# Editing a nanobody against RNA polymerase subunit sigma-70

Target, RNA polymerase subunit sigma-70 from Mycobacteriales (possibly a single domain): MPHRDRVATQDERNAAMDRLPLPYSIALRLRTAGIPDNVIAECLGVAPEAVGTLLQLAEAKLAAQVHRDDGR

Starting nanobody, numbered sequentially along the chain: EVQLVESGGGLVQPGGSLTLSCAASGSIRYIINMAWYRQAPGKKRELVAEIKVMGNTNYMDSVKGRFTISRDNAKNSVYLQMNSLRAEDTAVYYCAALVILRSGVLKKHWGQGTLVTVSS

The two are predicted to dock like this:
Amino acid sequence: MPHRDRVATQDERNAAMDRLPLPYSIALRLRTAGIPDNVIAECLGVAPEAVGTLLQLAEAKLAAQVHRDDGR
Amino acid sequence: EVQLVESGGGLVQPGGSLTLSCAASGSIRYIINMAWYRQAPGKKRELVAEIKVMGNTNYMDSVKGRFTISRDNAKNSVYLQMNSLRAEDTAVYYCAALVILRSGVLKKHWGQGTLVTVSS
Repeated sequence: MPHRDRVATQDERNAAMDRLPLPYSIALRLRTAGIPDNVIAECLGVAPEAVGTLLQLAEAKLAAQVHRDDGR
Repeated sequence: EVQLVESGGGLVQPGGSLTLSCAASGSIRYIINMAWYRQAPGKKRELVAEIKVMGNTNYMDSVKGRFTISRDNAKNSVYLQMNSLRAEDTAVYYCAALVILRSGVLKKHWGQGTLVTVSS
């Protein structure tokens, strides 16, 4: 059972992002590129007030993907 | 190094139909938005239709109900079904795509255009 804290490499993070549903992966990459949240919302076609929740969910899904790669 | 290649243009009679296709290729990580623009001689290029990654569509008023945009993410392709064509639809139609490159850069790309002529 895993009990170690591990920092994902950039390559692991990139690979995990490619496995996410497209809206989540695109939102994360736009944020990483420094695009403001309101512009991210416009690019995706989501309400501006929903983009924060979308990004939080995207980060959680990304973390789950990284843990799956690290699984037994 | 992204290339957009349009096809499907041609000569058609008023009331006729055409389907435009556009395929994107190259160093693409993701395609965010795809769109069709058109430019008639002596006029500014104008947005005809766009489709976002979540499937939301937007159309210029004069083509609503006649034109339908769709995308196939597996083929990196966008289509424009044009019905009930009119003389004022005559233009060069350009595919455009907002792309995240493999480098991580966000950039808009344009195709070379395909001519649609609506004439008797």

All structures and binding effects described here are inferred by computation, not measured.

## Trial 1

Q: How does Y30F/N56S/G104K compare with the starting design?

A: It ranks lower, so the start remains the running best. Binder Tyr30 hydrogen-bonds to target Asp18, and binder Asn56 to the backbone of target Gly45. Phenylalanine lacks the hydroxyl and serine is shorter, so both bonds may suffer, but the variant cannot be placed reliably on the target.

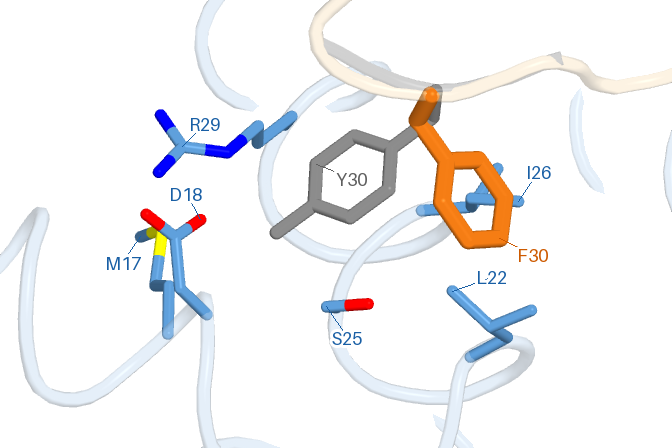
Y30F overlaid on the earlier pose near target Asp18 and Ile26, with the old side chain gray, the new one orange and target residues blue. Throughout, dashed lines are the polar contacts of just the one model drawn; the description keeps to bonds found in a majority of the models.

## Trial 2

Q: What does V53W/N56T do?

A: It gives a poorer predicted binder. The binder's Val53 sits against target Leu22, Ile26 and Leu44. Tryptophan may be too bulky for this hydrophobic patch, though the new binding geometry is uncertain and the threonine could also contribute.

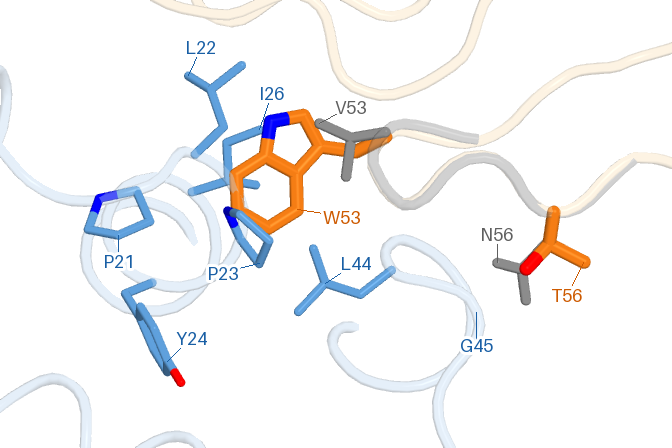
V53W/N56T overlaid on the earlier pose, with target Leu22, Ile26, Leu44 and Gly45.

## Trial 3

Q: Where does R29Y/N33V/N56Y rank?

A: It ranks lower. Tyrosine cannot reproduce the salt bridge from binder Arg29 to target Asp18, while binder Asn33 has no steady contact to lose. Without a dependable model of the complex, the cause stays open.

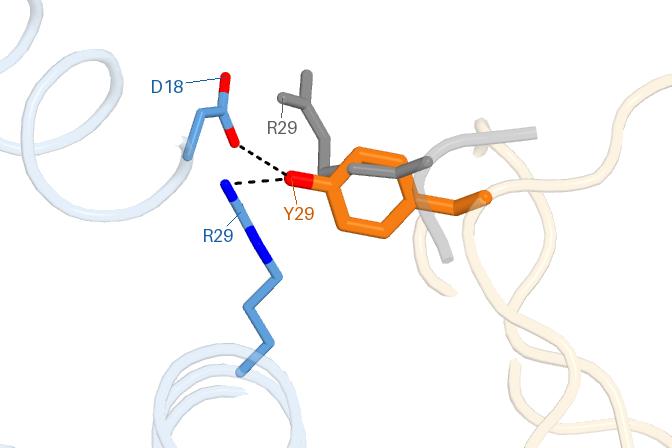
Binder edit R29Y beside target Asp18 and Arg29.

## Trial 4

Q: How does I32M/I100A fare?

A: It is inferior by the score. Binder Ile32 lies against target Ile26, Leu30 and Cys43, and binder Ile100 against target Arg29. Flexible methionine and small alanine may cover this surface less well, although their placement is unresolved.

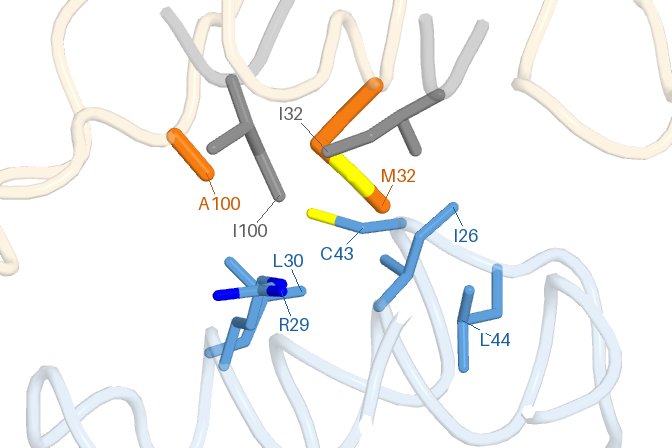
I32M/I100A with target Ile26, Arg29, Leu30 and Cys43.

## Trial 5

Q: What follows from N56D/G104F/L106M?

A: The variant is a poorer predicted binder. It adds a negative charge near target Gly45, enlarges binder Gly104, which has no steady contact, and replaces the leucine touching target Leu30 and Ile35. No trustworthy arrangement emerges to separate these effects.

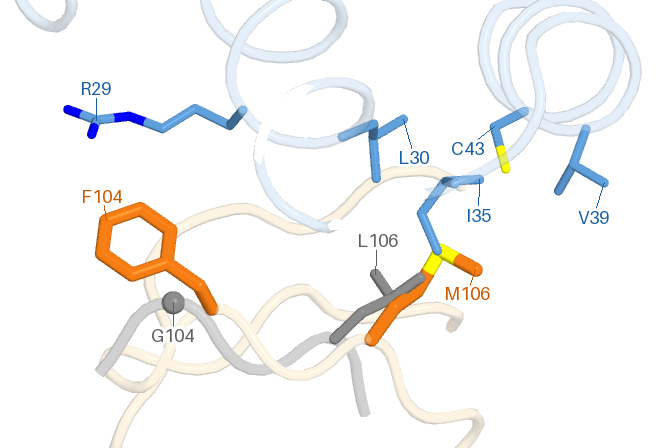
L106M and G104F with target Leu30, Ile35 and Val39.

## Trial 6

Q: What is the effect of K52L/N56D/G104M?

A: The design ranks lower, and the start is still the running best. Binder Lys52 hydrogen-bonds to the backbone of target Glu42, which a leucine side chain cannot do. That may matter, but the variant's own contacts are uncertain.

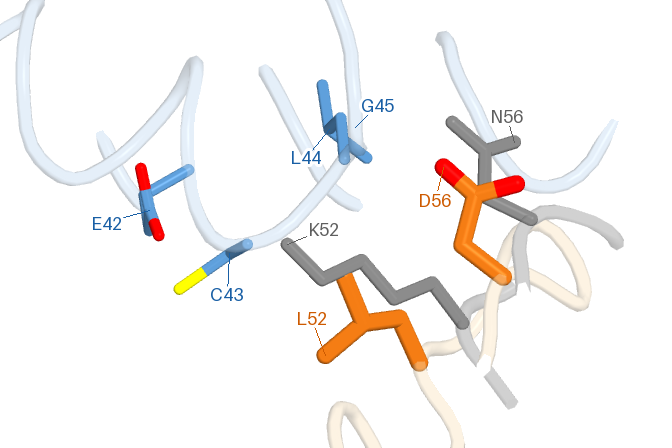
K52L and N56D near target Glu42 and Gly45.

## Trial 7

Q: How does I32L/N56V/I100F compare?

A: It ranks far higher and becomes the running best, with all three edits carried forward. In CDR3, binder Phe100 reaches target Leu30 and Ala33 as well as Arg29. Binder Leu32 keeps target Ile26 and Cys43 but leaves Leu30, as does binder Leu106. Binder Val56 gives up the bond to target Gly45, and the salt bridge and hydrogen bond to target Asp18 disappear. The ring's broader coverage of the helix plausibly outweighs these losses, though no edit is tested alone.

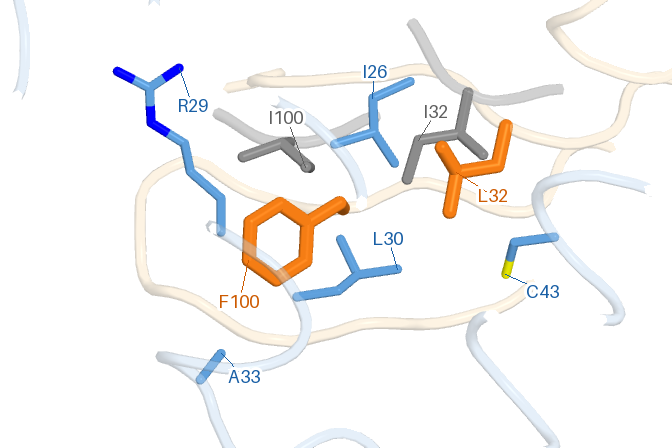
I32L and I100F with target Ile26, Arg29, Leu30, Ala33 and Cys43.

## Trial 8

Q: What does Y30K/V53L do to the running best?

A: It makes a much poorer predicted binder. In CDR1, Lys30 still touches target Leu22 and Ile26 but loses tyrosine's packing and hydrogen bond with target Arg29, whose positive charge may repel it. Binder position 53 shifts from target Ile26 to Leu22, and binder Met54 loses target Pro23.

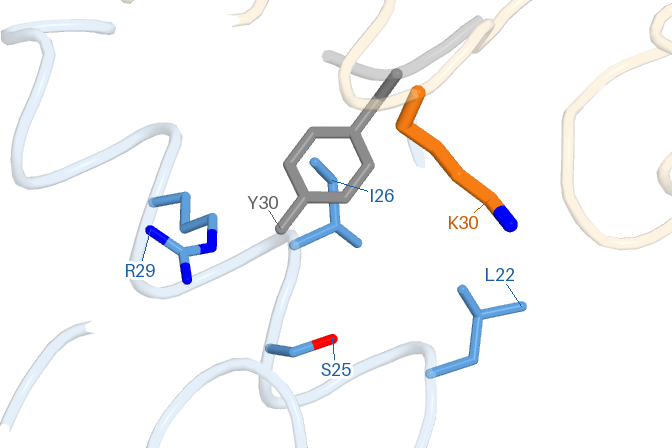
Y30K among target Leu22, Ser25, Ile26 and Arg29.

## Trial 9

Q: Where does K52L/L106K stand?

A: It is far inferior by the score. The edits remove the hydrogen-bond donor to the backbone of target Glu42 and put a charge where leucine meets target Ile35. Either could be costly, but the modelled complex is too uncertain to tell.

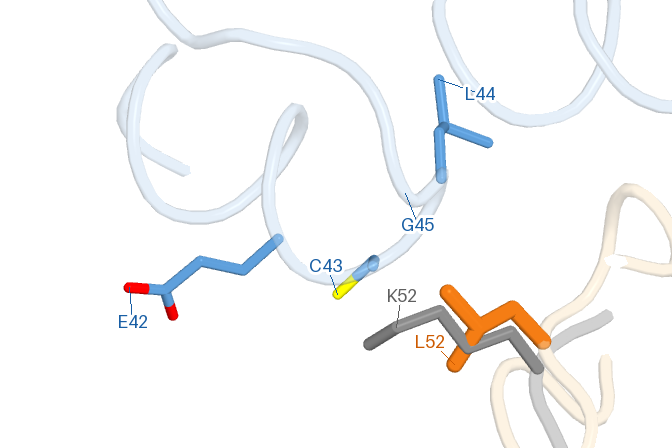
K52L beside target Glu42, Cys43 and Gly45.

## Trial 10

Q: What comes of N33I/V53I?

A: It is superior by the score, and both edits join the running best. In CDR2, Ile53 touches target Leu22 as well as Ile26, while binder Ile33 only grazes target Glu42 and Cys43. Binder Met54 also gains target Leu22. Fuller hydrophobic packing may explain the gain, even though binder Lys52 loses target Gly45 and binder Glu50 now lies near the like-charged target Glu42.

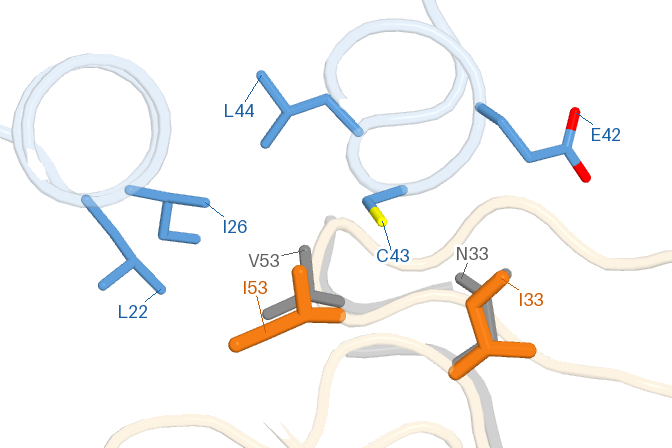
N33I/V53I with target Leu22, Ile26, Glu42 and Cys43.

## Trial 11

Q: How does F100L/L106N perform?

A: It ranks far lower. Binder Leu100 keeps target Leu30 but loses Arg29 and Ala33, and polar Asn106 now rests on the target's hydrophobic Ile35. Binder Tyr30 also loses its hydrogen bond to target Arg29, and binder Lys52 its salt bridge with target Glu42. The cost may therefore spread beyond the edited sites.

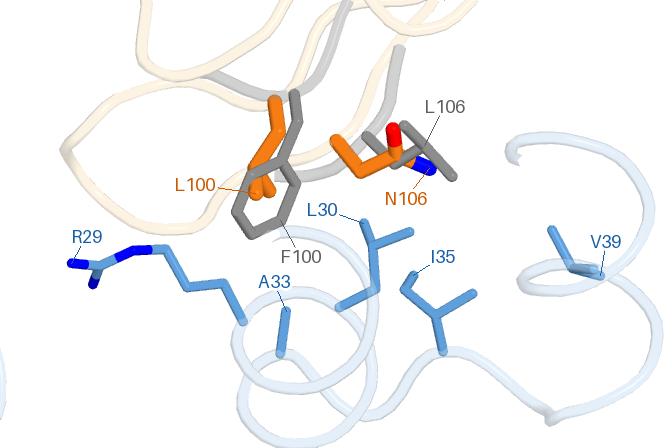
F100L/L106N with target Arg29, Leu30, Ala33 and Ile35.

## Trial 12

Q: What happens with Y30H/L32W/F100Y?

A: The result is a much poorer predicted binder. Tryptophan may crowd the spot where binder Leu32 meets target Leu30 and Cys43, and both binder rings touching target Arg29 change too. No reliable binding geometry is available to check this.

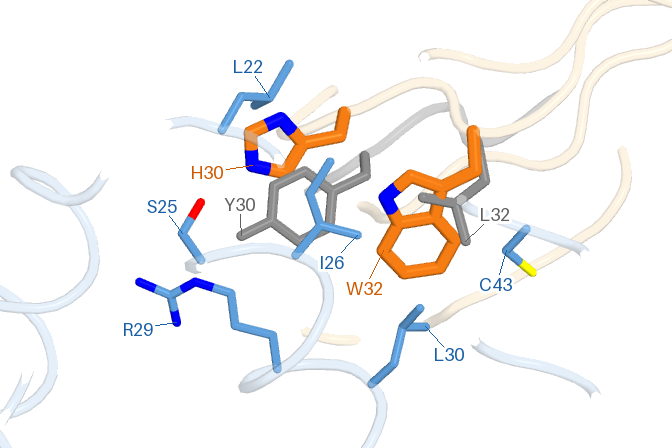
Y30H and L32W with target Ile26, Arg29, Leu30 and Cys43.

## Trial 13

Q: How does Y30F/F100Q measure up?

A: It is inferior by the score. Binder Phe30 keeps its packing against target Ile26 and Arg29 but loses the hydrogen bond. Binder Gln100 touches target Arg29 and Leu30 and bonds to the Arg29 backbone, yet misses Ala33, while binder Ile53 loses target Leu22. The retained packing and new bond may limit the damage.

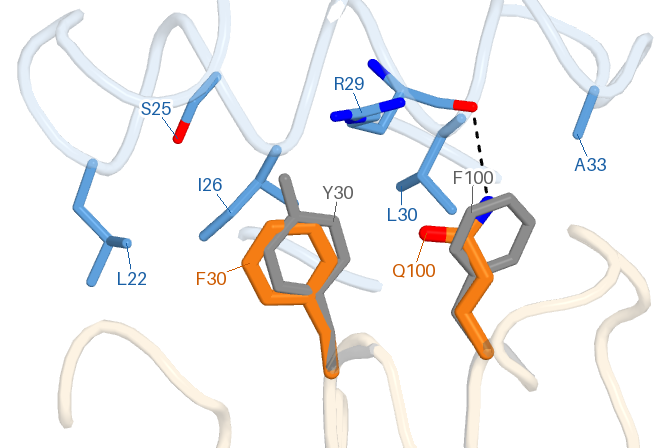
Y30F/F100Q with target Ile26, Arg29, Leu30 and Ala33.

## Trial 14

Q: Where does M54V/F100Y land?

A: It ranks much lower. Binder Met54 lies against target Leu22 and Pro23, whereas the shorter valine only brushes Pro23 and Leu44. Binder Tyr100 keeps phenylalanine's contacts, and binder Lys52 shifts its packing from target Glu42 to Gly45. Lost methionine packing is a plausible cause, though the added hydroxyl may also cost something.

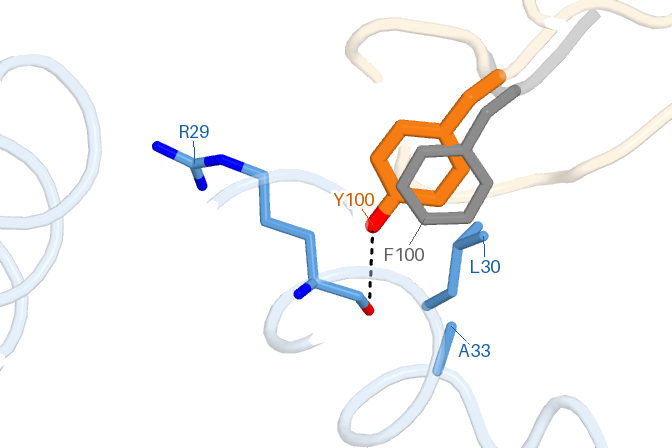
F100Y beside target Arg29, Leu30 and Ala33.

## Trial 15

Q: What is the result of Y30D/I33E/F100I?

A: It is far inferior by the score. The binder loses both rings that meet target Arg29 and gains an acid near target Glu42. Reduced packing and charge repulsion are reasonable guesses, since the variant has no dependable placement.

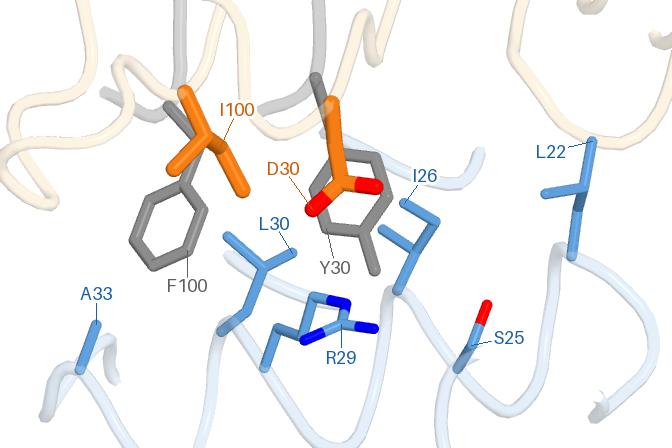
Y30D and F100I with target Ile26, Arg29, Leu30 and Ala33.

## Trial 16

Q: How does L32E/L106I fare?

A: It is a far poorer predicted binder. Glutamate replaces the leucine against target Leu30 and Cys43, where burying a charge would probably be costly. The new contacts are unresolved, so the isoleucine near target Ile35 may share responsibility.

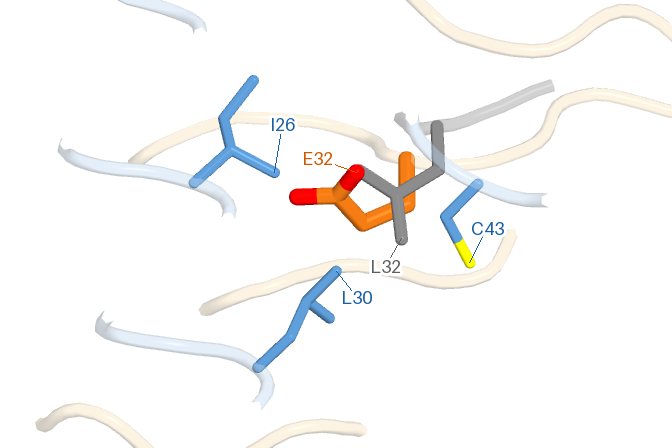
L32E with target Ile26, Leu30 and Cys43.

## Trial 17

Q: What does I33F/L106N bring?

A: It ranks far lower. Binder Phe33 settles against target Glu42 and Cys43, binder Arg29 regains its salt bridge with target Asp18, and binder Tyr30 bonds to target Ser25. However, binder Asn106 hardly reaches target Ile35, binder Lys52 loses its salt bridge with target Glu42, and binder Met54 leaves target Leu22. The new contacts apparently fail to compensate.

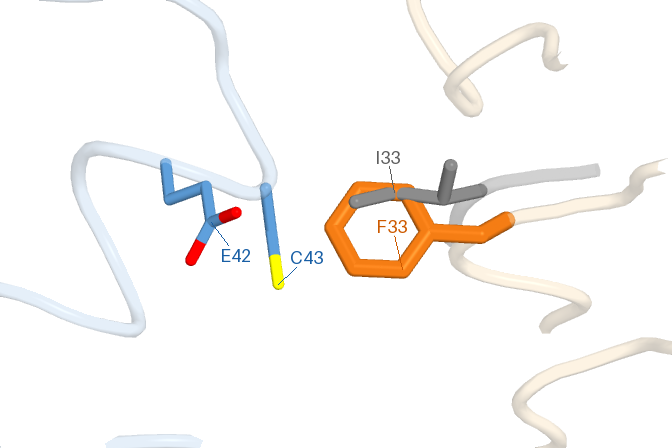
I33F beside target Glu42 and Cys43.

## Trial 18

Q: How does Y30I/K52A/M54R compare?

A: It is greatly inferior by the score. The edits remove the binder groups that bond to target Arg29 and Glu42, and bring a charge to the target's nonpolar Leu22 and Pro23. Each could hurt, but how this variant would sit is unclear.

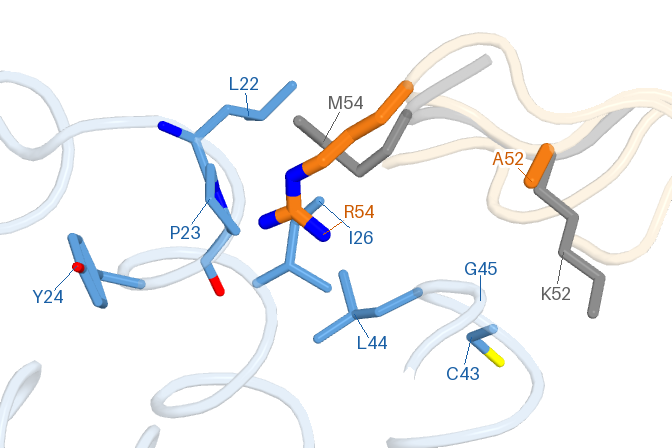
M54R and K52A overlaid on the earlier pose, with target Leu22, Pro23, Cys43 and Gly45.

## Trial 19

Q: What happens with Y30I/V56Y/L106A?

A: It is a much poorer predicted binder. Binder Ile30 lacks tyrosine's ring and hydroxyl, Ala106 is probably too short to reach target Ile35, and binder Tyr56 adds bulk near target Gly45. With no reliable complex, these explanations remain tentative.

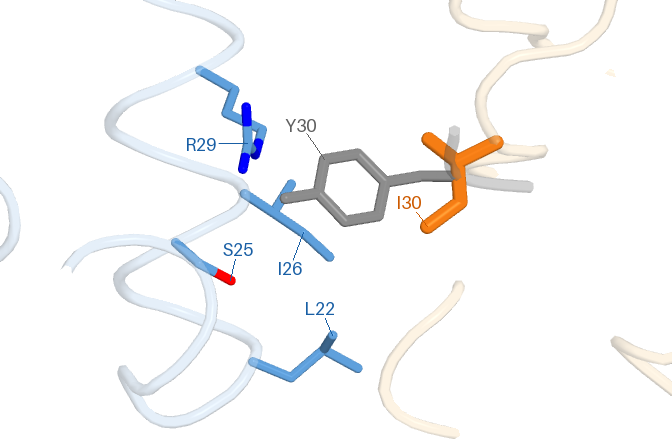
Y30I among target Leu22, Ser25, Ile26 and Arg29.

## What the target wants from a binder

The best design overall comes from trial 10. It carries I32L/N33I/V53I/N56V/I100F, ranks far higher than the start and has a confidently predicted interface.

Final sequence: EVQLVESGGGLVQPGGSLTLSCAASGSIRYILIMAWYRQAPGKKRELVAEIKIMGVTNYMDSVKGRFTISRDNAKNSVYLQMNSLRAEDTAVYYCAALVFLRSGVLKKHWGQGTLVTVSS

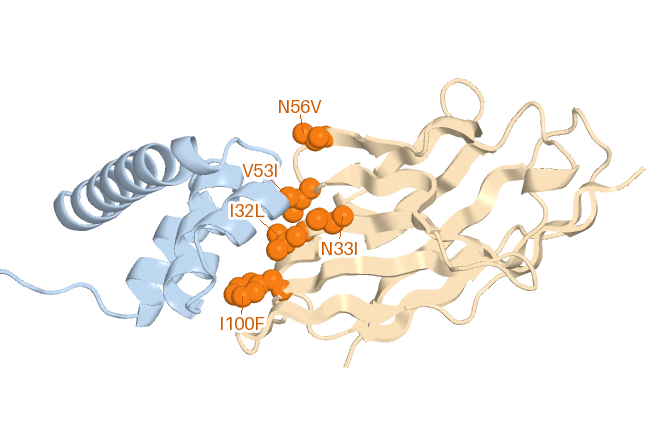
The final complex, with the target pale blue, the binder pale orange and side chains that differ from the start as orange spheres.

The predictions favor hydrophobic coverage of the target's helices. On the binder, that means phenylalanine at 100 across target Arg29, Leu30 and Ala33, leucine at 32 against target Leu30 and Cys43, and leucine at 106 on target Ile35. In CDR2, they favor isoleucine at 53 and the long, nonpolar methionine at 54, which together cover target Leu22, Pro23 and Ile26.

They also favor keeping binder Tyr30, which packs against target Ile26 and hydrogen-bonds to target Arg29, and the positively charged binder Lys52, which pairs with target Glu42. Bonds to target Asp18 and Gly45 appear dispensable.

Designs rank lower when they carry charges at binder positions 30, 32, 33, 54 or 106, tryptophan at 32 or 53, or replacements for Tyr30, Lys52, Met54, Phe100 or Leu106. Every trial combines edits, so these preferences are inferences from patterns across the variants.